# Designing a minibinder against a bacterial putative oxidoreductase

The target is a putative oxidoreductase from bacteria, possibly just one domain of it.

Target sequence: MIRFAVIGTNWITRQFVEAAHESGKYKLTAVYSRSLEQAQHFANDFSVEHLFTSLEAMAESDAIDAVYIASPNSLHFSQTQLFLSHKFM

Starting binder: QRKFIDENGFDKNAYKNEEEYKKAIEEFVKKLEKKYGKEFVKEFKDLNIIIVKPPKSKKGKKPFIVLIVYAYGGEITKEELKEFLEEVEEFANQ

Predicted complex (target, then binder):
Amino acid sequence: MIRFAVIGTNWITRQFVEAAHESGKYKLTAVYSRSLEQAQHFANDFSVEHLFTSLEAMAESDAIDAVYIASPNSLHFSQTQLFLSHKFM
Amino acid sequence: QRKFIDENGFDKNAYKNEEEYKKAIEEFVKKLEKKYGKEFVKEFKDLNIIIVKPPKSKKGKKPFIVLIVYAYGGEITKEELKEFLEEVEEFANQ
Repeated sequence: MIRFAVIGTNWITRQFVEAAHESGKYKLTAVYSRSLEQAQHFANDFSVEHLFTSLEAMAESDAIDAVYIASPNSLHFSQTQLFLSHKFM
Repeated sequence: QRKFIDENGFDKNAYKNEEEYKKAIEEFVKKLEKKYGKEFVKEFKDLNIIIVKPPKSKKGKKPFIVLIVYAYGGEITKEELKEFLEEVEEFANQ
């Protein structure tokens, strides 16, 4: 069971989460949004244990094994580094 | 064609054409490969998704996986996503 977080609460992220749950091998455990309301709205359709409005807090969490980054392209490298620096080192 | 996405899943004007988009992805993949090693970066070009899986973490920690979506919103099917997710699990267990 791979526990994953999402960055981005759009319909493409929703499609990913649905496919992941249907596979039976992934569980959505964390949702990040700058807006707690957006995170909660996205999370209402799934049994999500953690909502975050801070990426650093999510990267420090022990609730995830993977992160799905669907943010603007300019943020991809820095967000990848953020999570890998907390988990890899 | 899949489109670029922003924080909300839409990107109306991120790139002028498909060639600029593909070139930007290639440059991003090269940057990832240089930082983390080619064996730990895998690109799924049909889906515009990139996976970074560093080598096994220090003692007592699970491997961590980063999945980066460059796709615009589009018509990727659930079946395509399930096939992709199976490959992600296999990649994670290497």

All structures and binding changes here come from computational assessment of predicted interfaces, and none was measured.

## Candidate 1

With Y36I, L85K and V88L in place, the binder was predicted to fall far short of the parent, the best design so far and here the starting sequence. No reliable bound structure emerged. In the parent, binder L85 lay against target F16, A19, A20 and Y26, a hydrophobic patch likely to suit lysine poorly. Binder Y36 had also touched target L84, so the blame could not be pinned down.

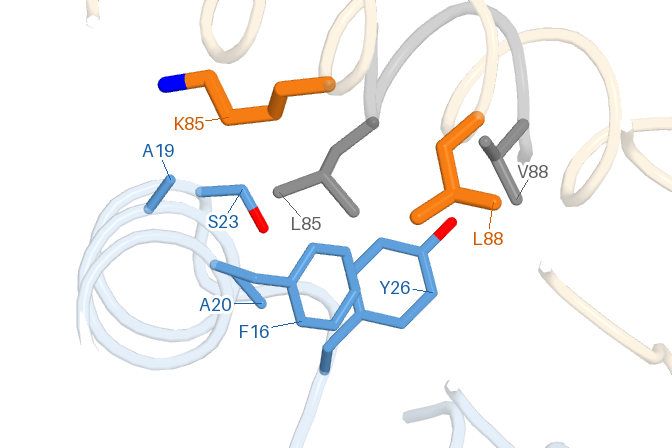
Binder L85K and V88L near target F16, A19, A20 and Y26, with old side chains gray, new ones orange and target residues blue. Each close-up shows one of several predicted models, with close polar atoms joined by dashes; some don't hold up in repeat predictions, and the text doesn't count them.

## Candidate 2

According to the prediction, the K61L, F64W, K78R variant bound worse than the parent. Binder F64 had nestled among target I64, D65, A66, V67, F83 and K87, whereas tryptophan held no lasting contact, perhaps because it fit poorly. The binder shifted, losing a backbone hydrogen bond from its I65 to target V67, although its R78 kept the salt bridges to target E18 and E22.

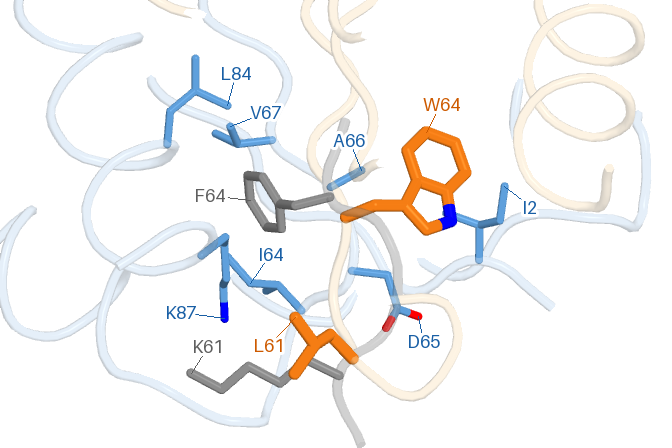
Binder F64W and K61L near target I64, D65, A66, V67 and K87.

## Candidate 3

By the model's reckoning, the Y70N, G74L, L81Y variant was about as good a binder as the parent, which was kept. Binder Y81 covered target F16 and A19 as leucine had, while binder N70 gave up the contact with target H76. The binding arrangement changed, making this weak evidence about any one position.

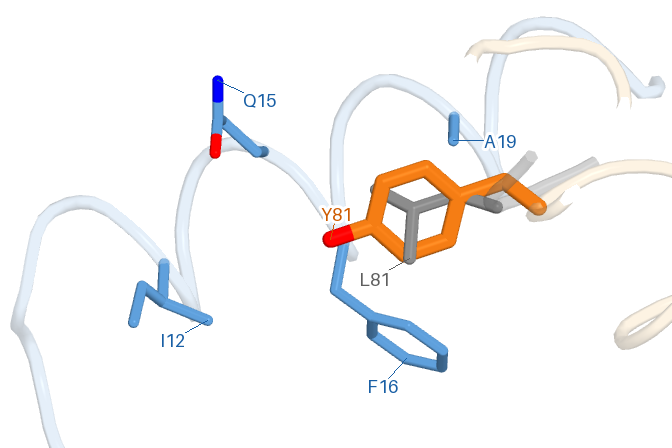
Binder L81Y beside target I12, Q15, F16 and A19.

## Candidate 4

E7D, V69Y and Y70P together appeared neutral for predicted binding, so the parent stayed. Binder Y69 kept touching target Y68 and reached I12, but lost its backbone hydrogen bond to target I69. Binder P70 dropped the contact with target H76. Gains and losses may have offset each other as the binder shifted.

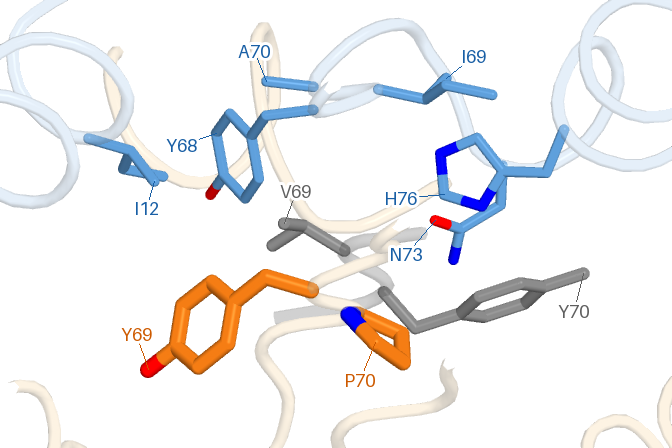
Binder V69Y and Y70P near target I12, Y68, I69 and H76.

## Candidate 5

For the Y15H variant, predicted binding strength held about level, and the parent remained. Binder Y15 had only grazed target N73, and the histidine brushed target F77, Q81 and L84 in a shifted pose. The salt bridge from binder K62 to target D65 disappeared, as in candidate 4, suggesting it was dispensable.

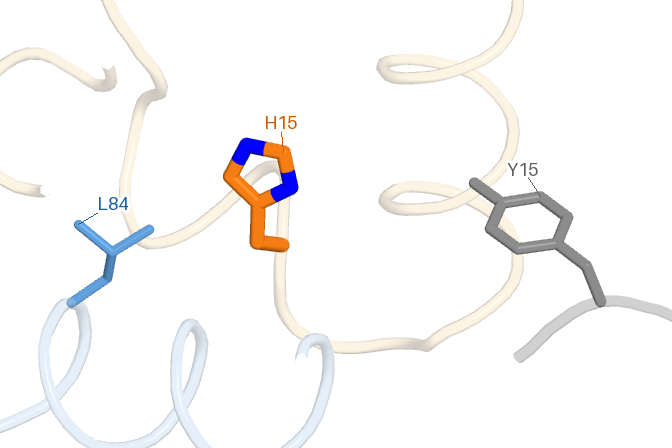
Binder Y15H near target L84, with the old binder laid onto the new pose.

## Candidate 6

In terms of predicted binding, S57N, I65E and L85I were a large step backward, leaving no dependable complex. Binder I65 had paired its backbone with target D65 and V67, so glutamate there risked repulsion from the aspartate. Isoleucine at binder 85 stayed hydrophobic, but its branching near the backbone might have suited the helix or the target's F16 patch less well.

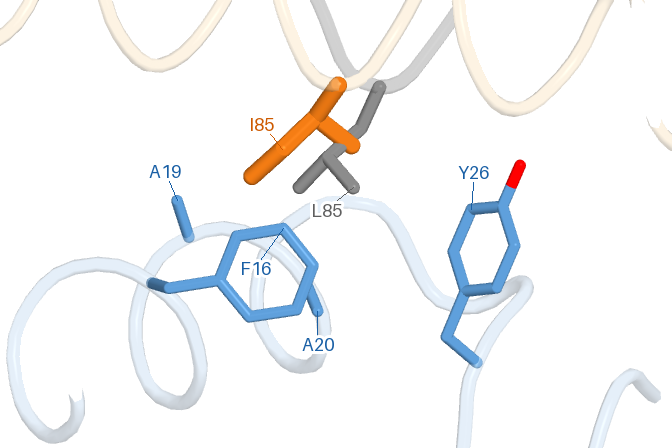
Binder L85I against target F16, A19, A20 and Y26.

## Candidate 7

With Y36F, I65Y and K78E, the binder was predicted to underperform the parent. Binder F36 still touched target L84, and binder Y65 kept the backbone pairing but lost contact with target A66. The charge reversal was the clearest suspect: binder K78 had formed salt bridges with target E18 and E22, whereas glutamate put a negative charge beside E22.

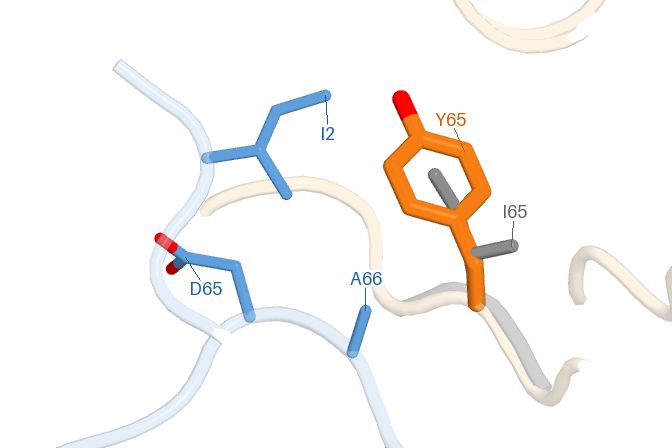
Binder I65Y near target I2, D65 and A66.

## Candidate 8

The prediction had the P55F, F64H, L85K variant binding far worse than the parent, with no trustworthy docked structure. Binder P55 had only skimmed target F88, but binder F64 and L85 had both been extensively packed against the target. Making both more polar plausibly removed important hydrophobic anchors.

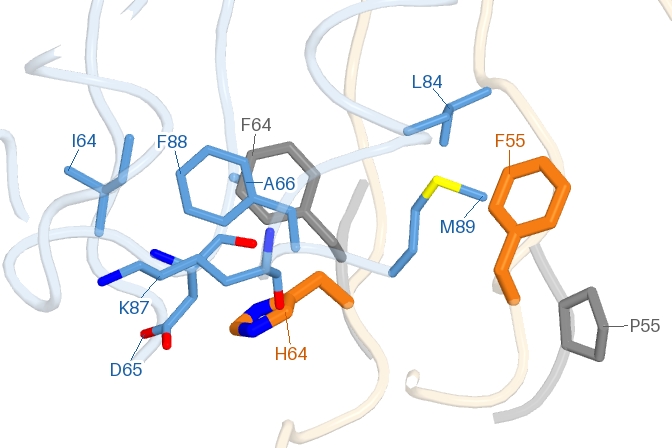
Binder F64H and P55F near target I64, D65, A66, K87 and F88.

## Candidate 9

By the model's estimate, the K62M, I65H, L67E variant was a weaker binder than the parent, and its placement was uncertain. Binder L67 had rested on target F16 and Y68 while hydrogen bonding to the backbone of target V67 and I69. Burying a carboxylate against those rings would be costly, though the other substitutions may have contributed.

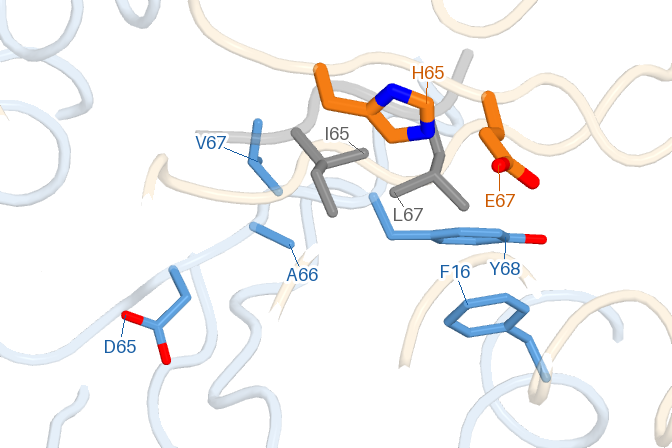
Binder L67E and I65H near target F16, D65, V67 and Y68, with the variant laid onto the earlier design's pose.

## Candidate 10

P55E, I65A and E89L appeared to leave predicted binding about where it was, and were not adopted. Binder E89 had touched target I2 and formed a salt bridge with K25. Leucine traded that bridge for nonpolar contact spanning target I2, K25 and Y26. Meanwhile binder A65 lost its backbone pairing and binder F64 lost some packing, which could have masked a gain.

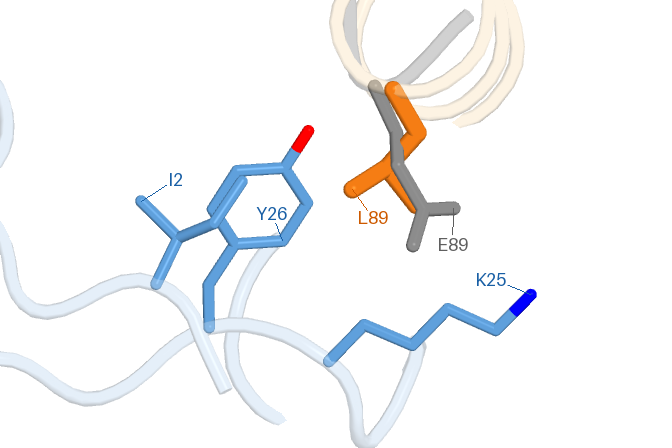
Binder E89L beside target I2, K25 and Y26.

## Candidate 11

For the V66Q variant, predicted binding weakened. Binder V66 had sat among target V67, I69, T80 and L84, between a strand and a helix. Glutamine kept only T80, and the binder shifted. This lone substitution suggested that the mostly nonpolar recess preferred a compact hydrophobic side chain.

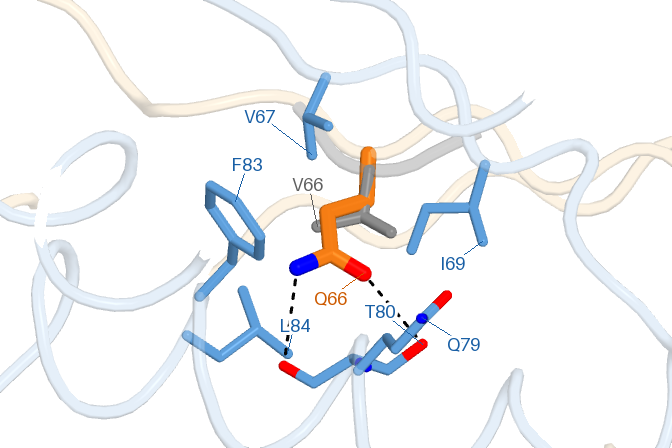
Binder V66Q among target V67, I69, T80 and L84.

## Candidate 12

For predicted binding, L32I, Y72H and K78M were neither a gain nor a loss, so the parent stood. Binder I32 lost touch with target F77. Binder M78 exchanged the salt bridges to target E18 and E22 for contact with A19. Read alongside candidate 7, this suggested that a positive charge was optional there, though a negative one might hurt.

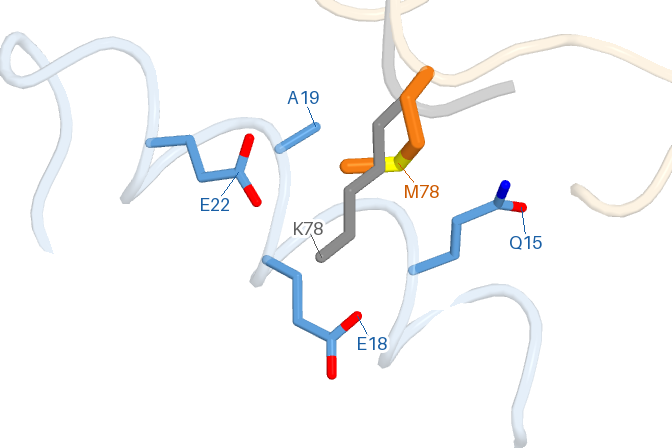
Binder K78M near target Q15, E18, A19 and E22.

## Candidate 13

Carrying F28L, L81F and L85V, the binder was predicted to bind less well than the parent. Binder L28 lost the contacts with target H76 and F77, while binder F81 retained target F16 and A19. Binder V85 still met target Y26 but no longer reached F16, A19 or A20. Shortening side chains at both 28 and 85 probably loosened the fit.

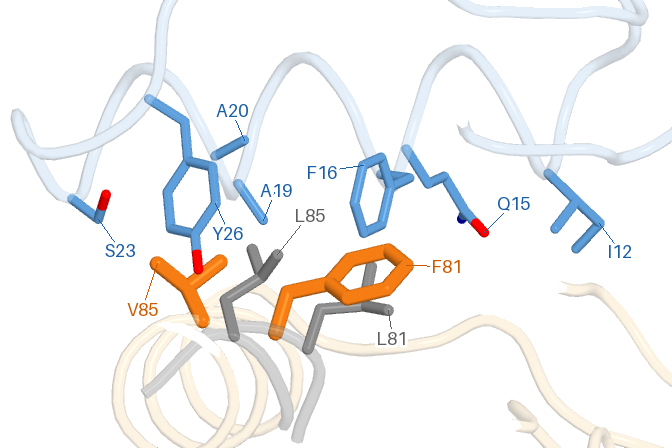
Binder L85V and L81F near target F16, A19, A20 and Y26.

## Candidate 14

According to the prediction, the E89Y variant bound better than the parent, and it became the new parent. Tyrosine kept the contacts with target I2 and K25 and the backbone hydrogen bond to Y26, and added packing against Y26. Binder E86 took over the salt bridge to target K25. The gain plausibly came from covering more nonpolar surface while the lysine still had a partner.

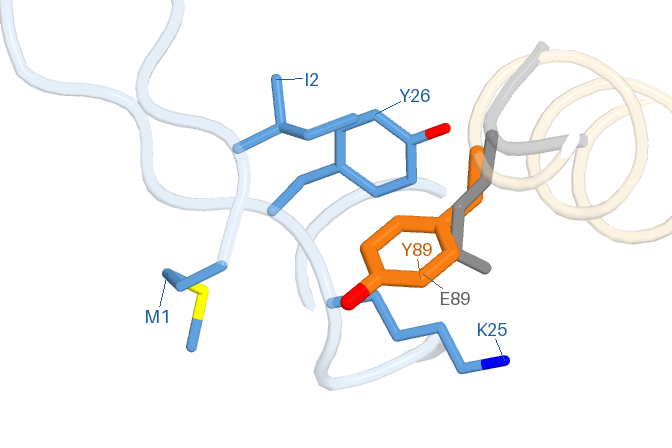
Binder E89Y beside target M1, I2, K25 and Y26.

## Candidate 15

By the model's reckoning, the F84E variant was a much weaker binder than the new parent. Binder F84 had only brushed target F16, so direct contact explained little. The pose moved, and binder V69 lost its backbone hydrogen bond to target I69. The phenylalanine may have supported the binder's own core, where a charge would be disruptive.

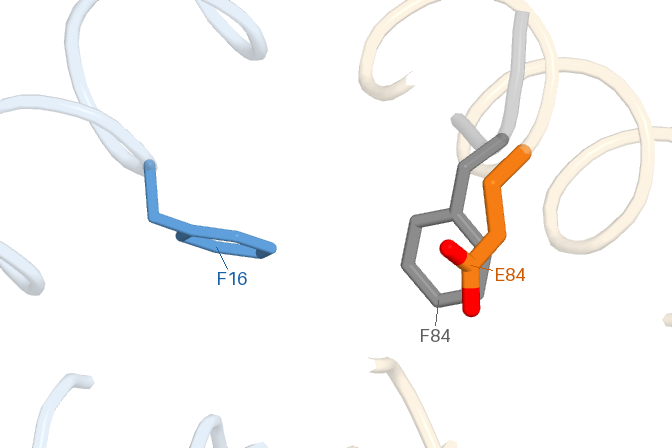
Binder F84E near target F16.

## Candidate 16

K31N, P54D and Y72F appeared to compromise predicted binding severely. In the parent, binder K31 had touched target F77, binder P54 had met target L84 and F88, and binder Y72 had reached target I12. All these contacts vanished in a different binding arrangement. Aspartate seemed ill suited to the greasy L84 and F88 surface, but its effect was not isolated.

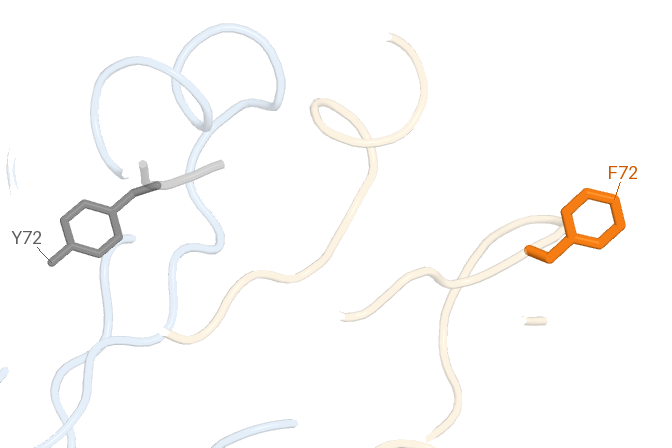
Binder Y72F, with the old binder laid onto the new pose and no target residue close enough to be drawn.

## Candidate 17

For the I5H, G9Y, F64E variant, predicted binding strength fell. Binder H5 lost isoleucine's contact with target P72, and binder E64 kept none of phenylalanine's contacts, possibly repelled by target D65. As the pose shifted, binder K31 and L32 also left target F77. Like tryptophan and histidine before it, glutamate at 64 came with a loss, though never on its own.

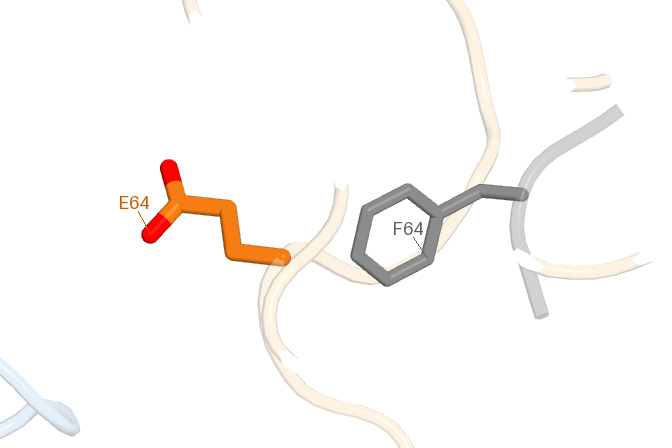
Binder F64E, with the old binder laid onto the new pose and no target residue close enough to be drawn.

## Candidate 18

In terms of predicted binding, A14P, L67F and Y89L improved on the parent, and all were carried forward. Binder F67 kept leucine's contacts with target F16 and Y68 and its backbone pairing, perhaps filling that aromatic site better. Binder L89 still covered target I2, K25 and Y26, though without the backbone hydrogen bond.

Binder P14 made no lasting target contact but may have stiffened its loop, and binder I5 gained contact with target A70 and S71. The credit could not be divided among the substitutions.

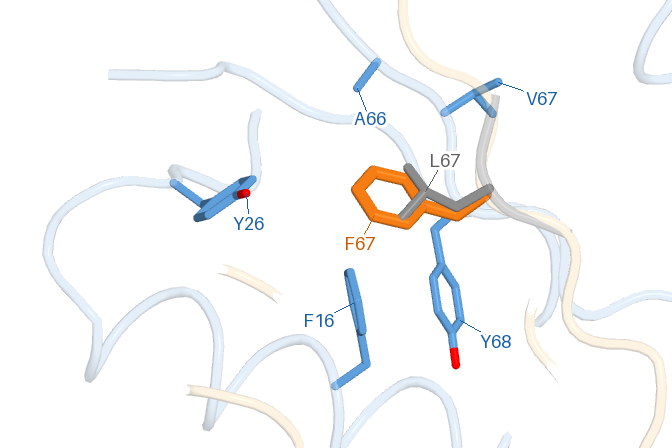
Binder L67F near target F16, Y26, V67 and Y68.

## Candidate 19

With D11L, Y21F and K56E in place, the binder was predicted to do far worse than the parent. None of the original side chains had held a stable target contact, and binder F21 even gained one with target H76. However, binder I5 left target A70 and S71, and binder Y15 lost a hydrogen bond to target N73. An indirect effect on the binder's N-terminal loop was possible, but the contacts did not settle the cause.

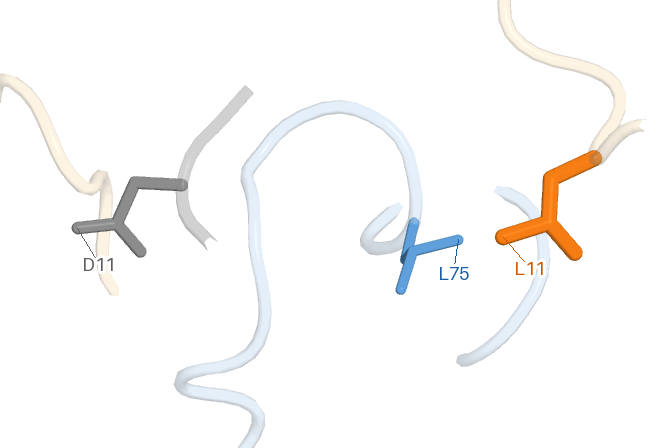
Binder D11L near target L75, with the old binder laid onto the new pose.

## The best design

Candidate 18 was the best overall, differing from the start by A14P, L67F and E89L. It was predicted to bind far better than the starting design, with a confidently modelled interface.

Final binder: QRKFIDENGFDKNPYKNEEEYKKAIEEFVKKLEKKYGKEFVKEFKDLNIIIVKPPKSKKGKKPFIVFIVYAYGGEITKEELKEFLEEVLEFANQ

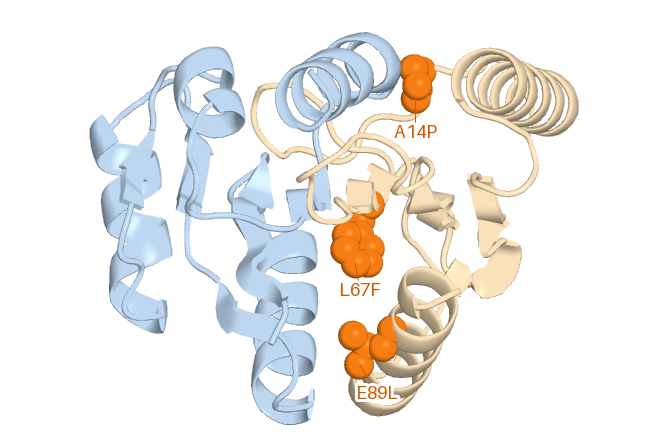
The final complex, with the target pale blue, the binder pale orange and side chains that differ from the start as orange spheres.

## What this target wants

The predictions favored a binder strand paired with the backbone of target D65, V67 and I69, with hydrophobic side chains on both faces. That meant phenylalanine at binder 64, compact valine at 66, and leucine or phenylalanine at 67, against target F16 and Y68. Candidates with polar or charged replacements at these positions all fared worse.

Along the binder's second helix, the predictions favored leucine at 85, facing target F16, A19, A20 and Y26, and tyrosine or leucine at 89, facing target I2, K25 and Y26. Binder K78 and K82 complemented the target's acidic E18 and E22, although methionine was tolerated at 78. On the other flank, binder F28, K31, L32 and K35 covered target F77, while binder Y36, V52 and P54 covered target L84.

The changes to avoid, going by the predictions, were glutamine at binder 66 and glutamate at binder 84, each unfavorable alone. Replacing binder L85 or putting acidic residues at binder 54, 64, 67 or 78 also looked risky, though that evidence came from combined substitutions. Even positions with little or no target contact needed care, possibly because they held the binding surface in shape.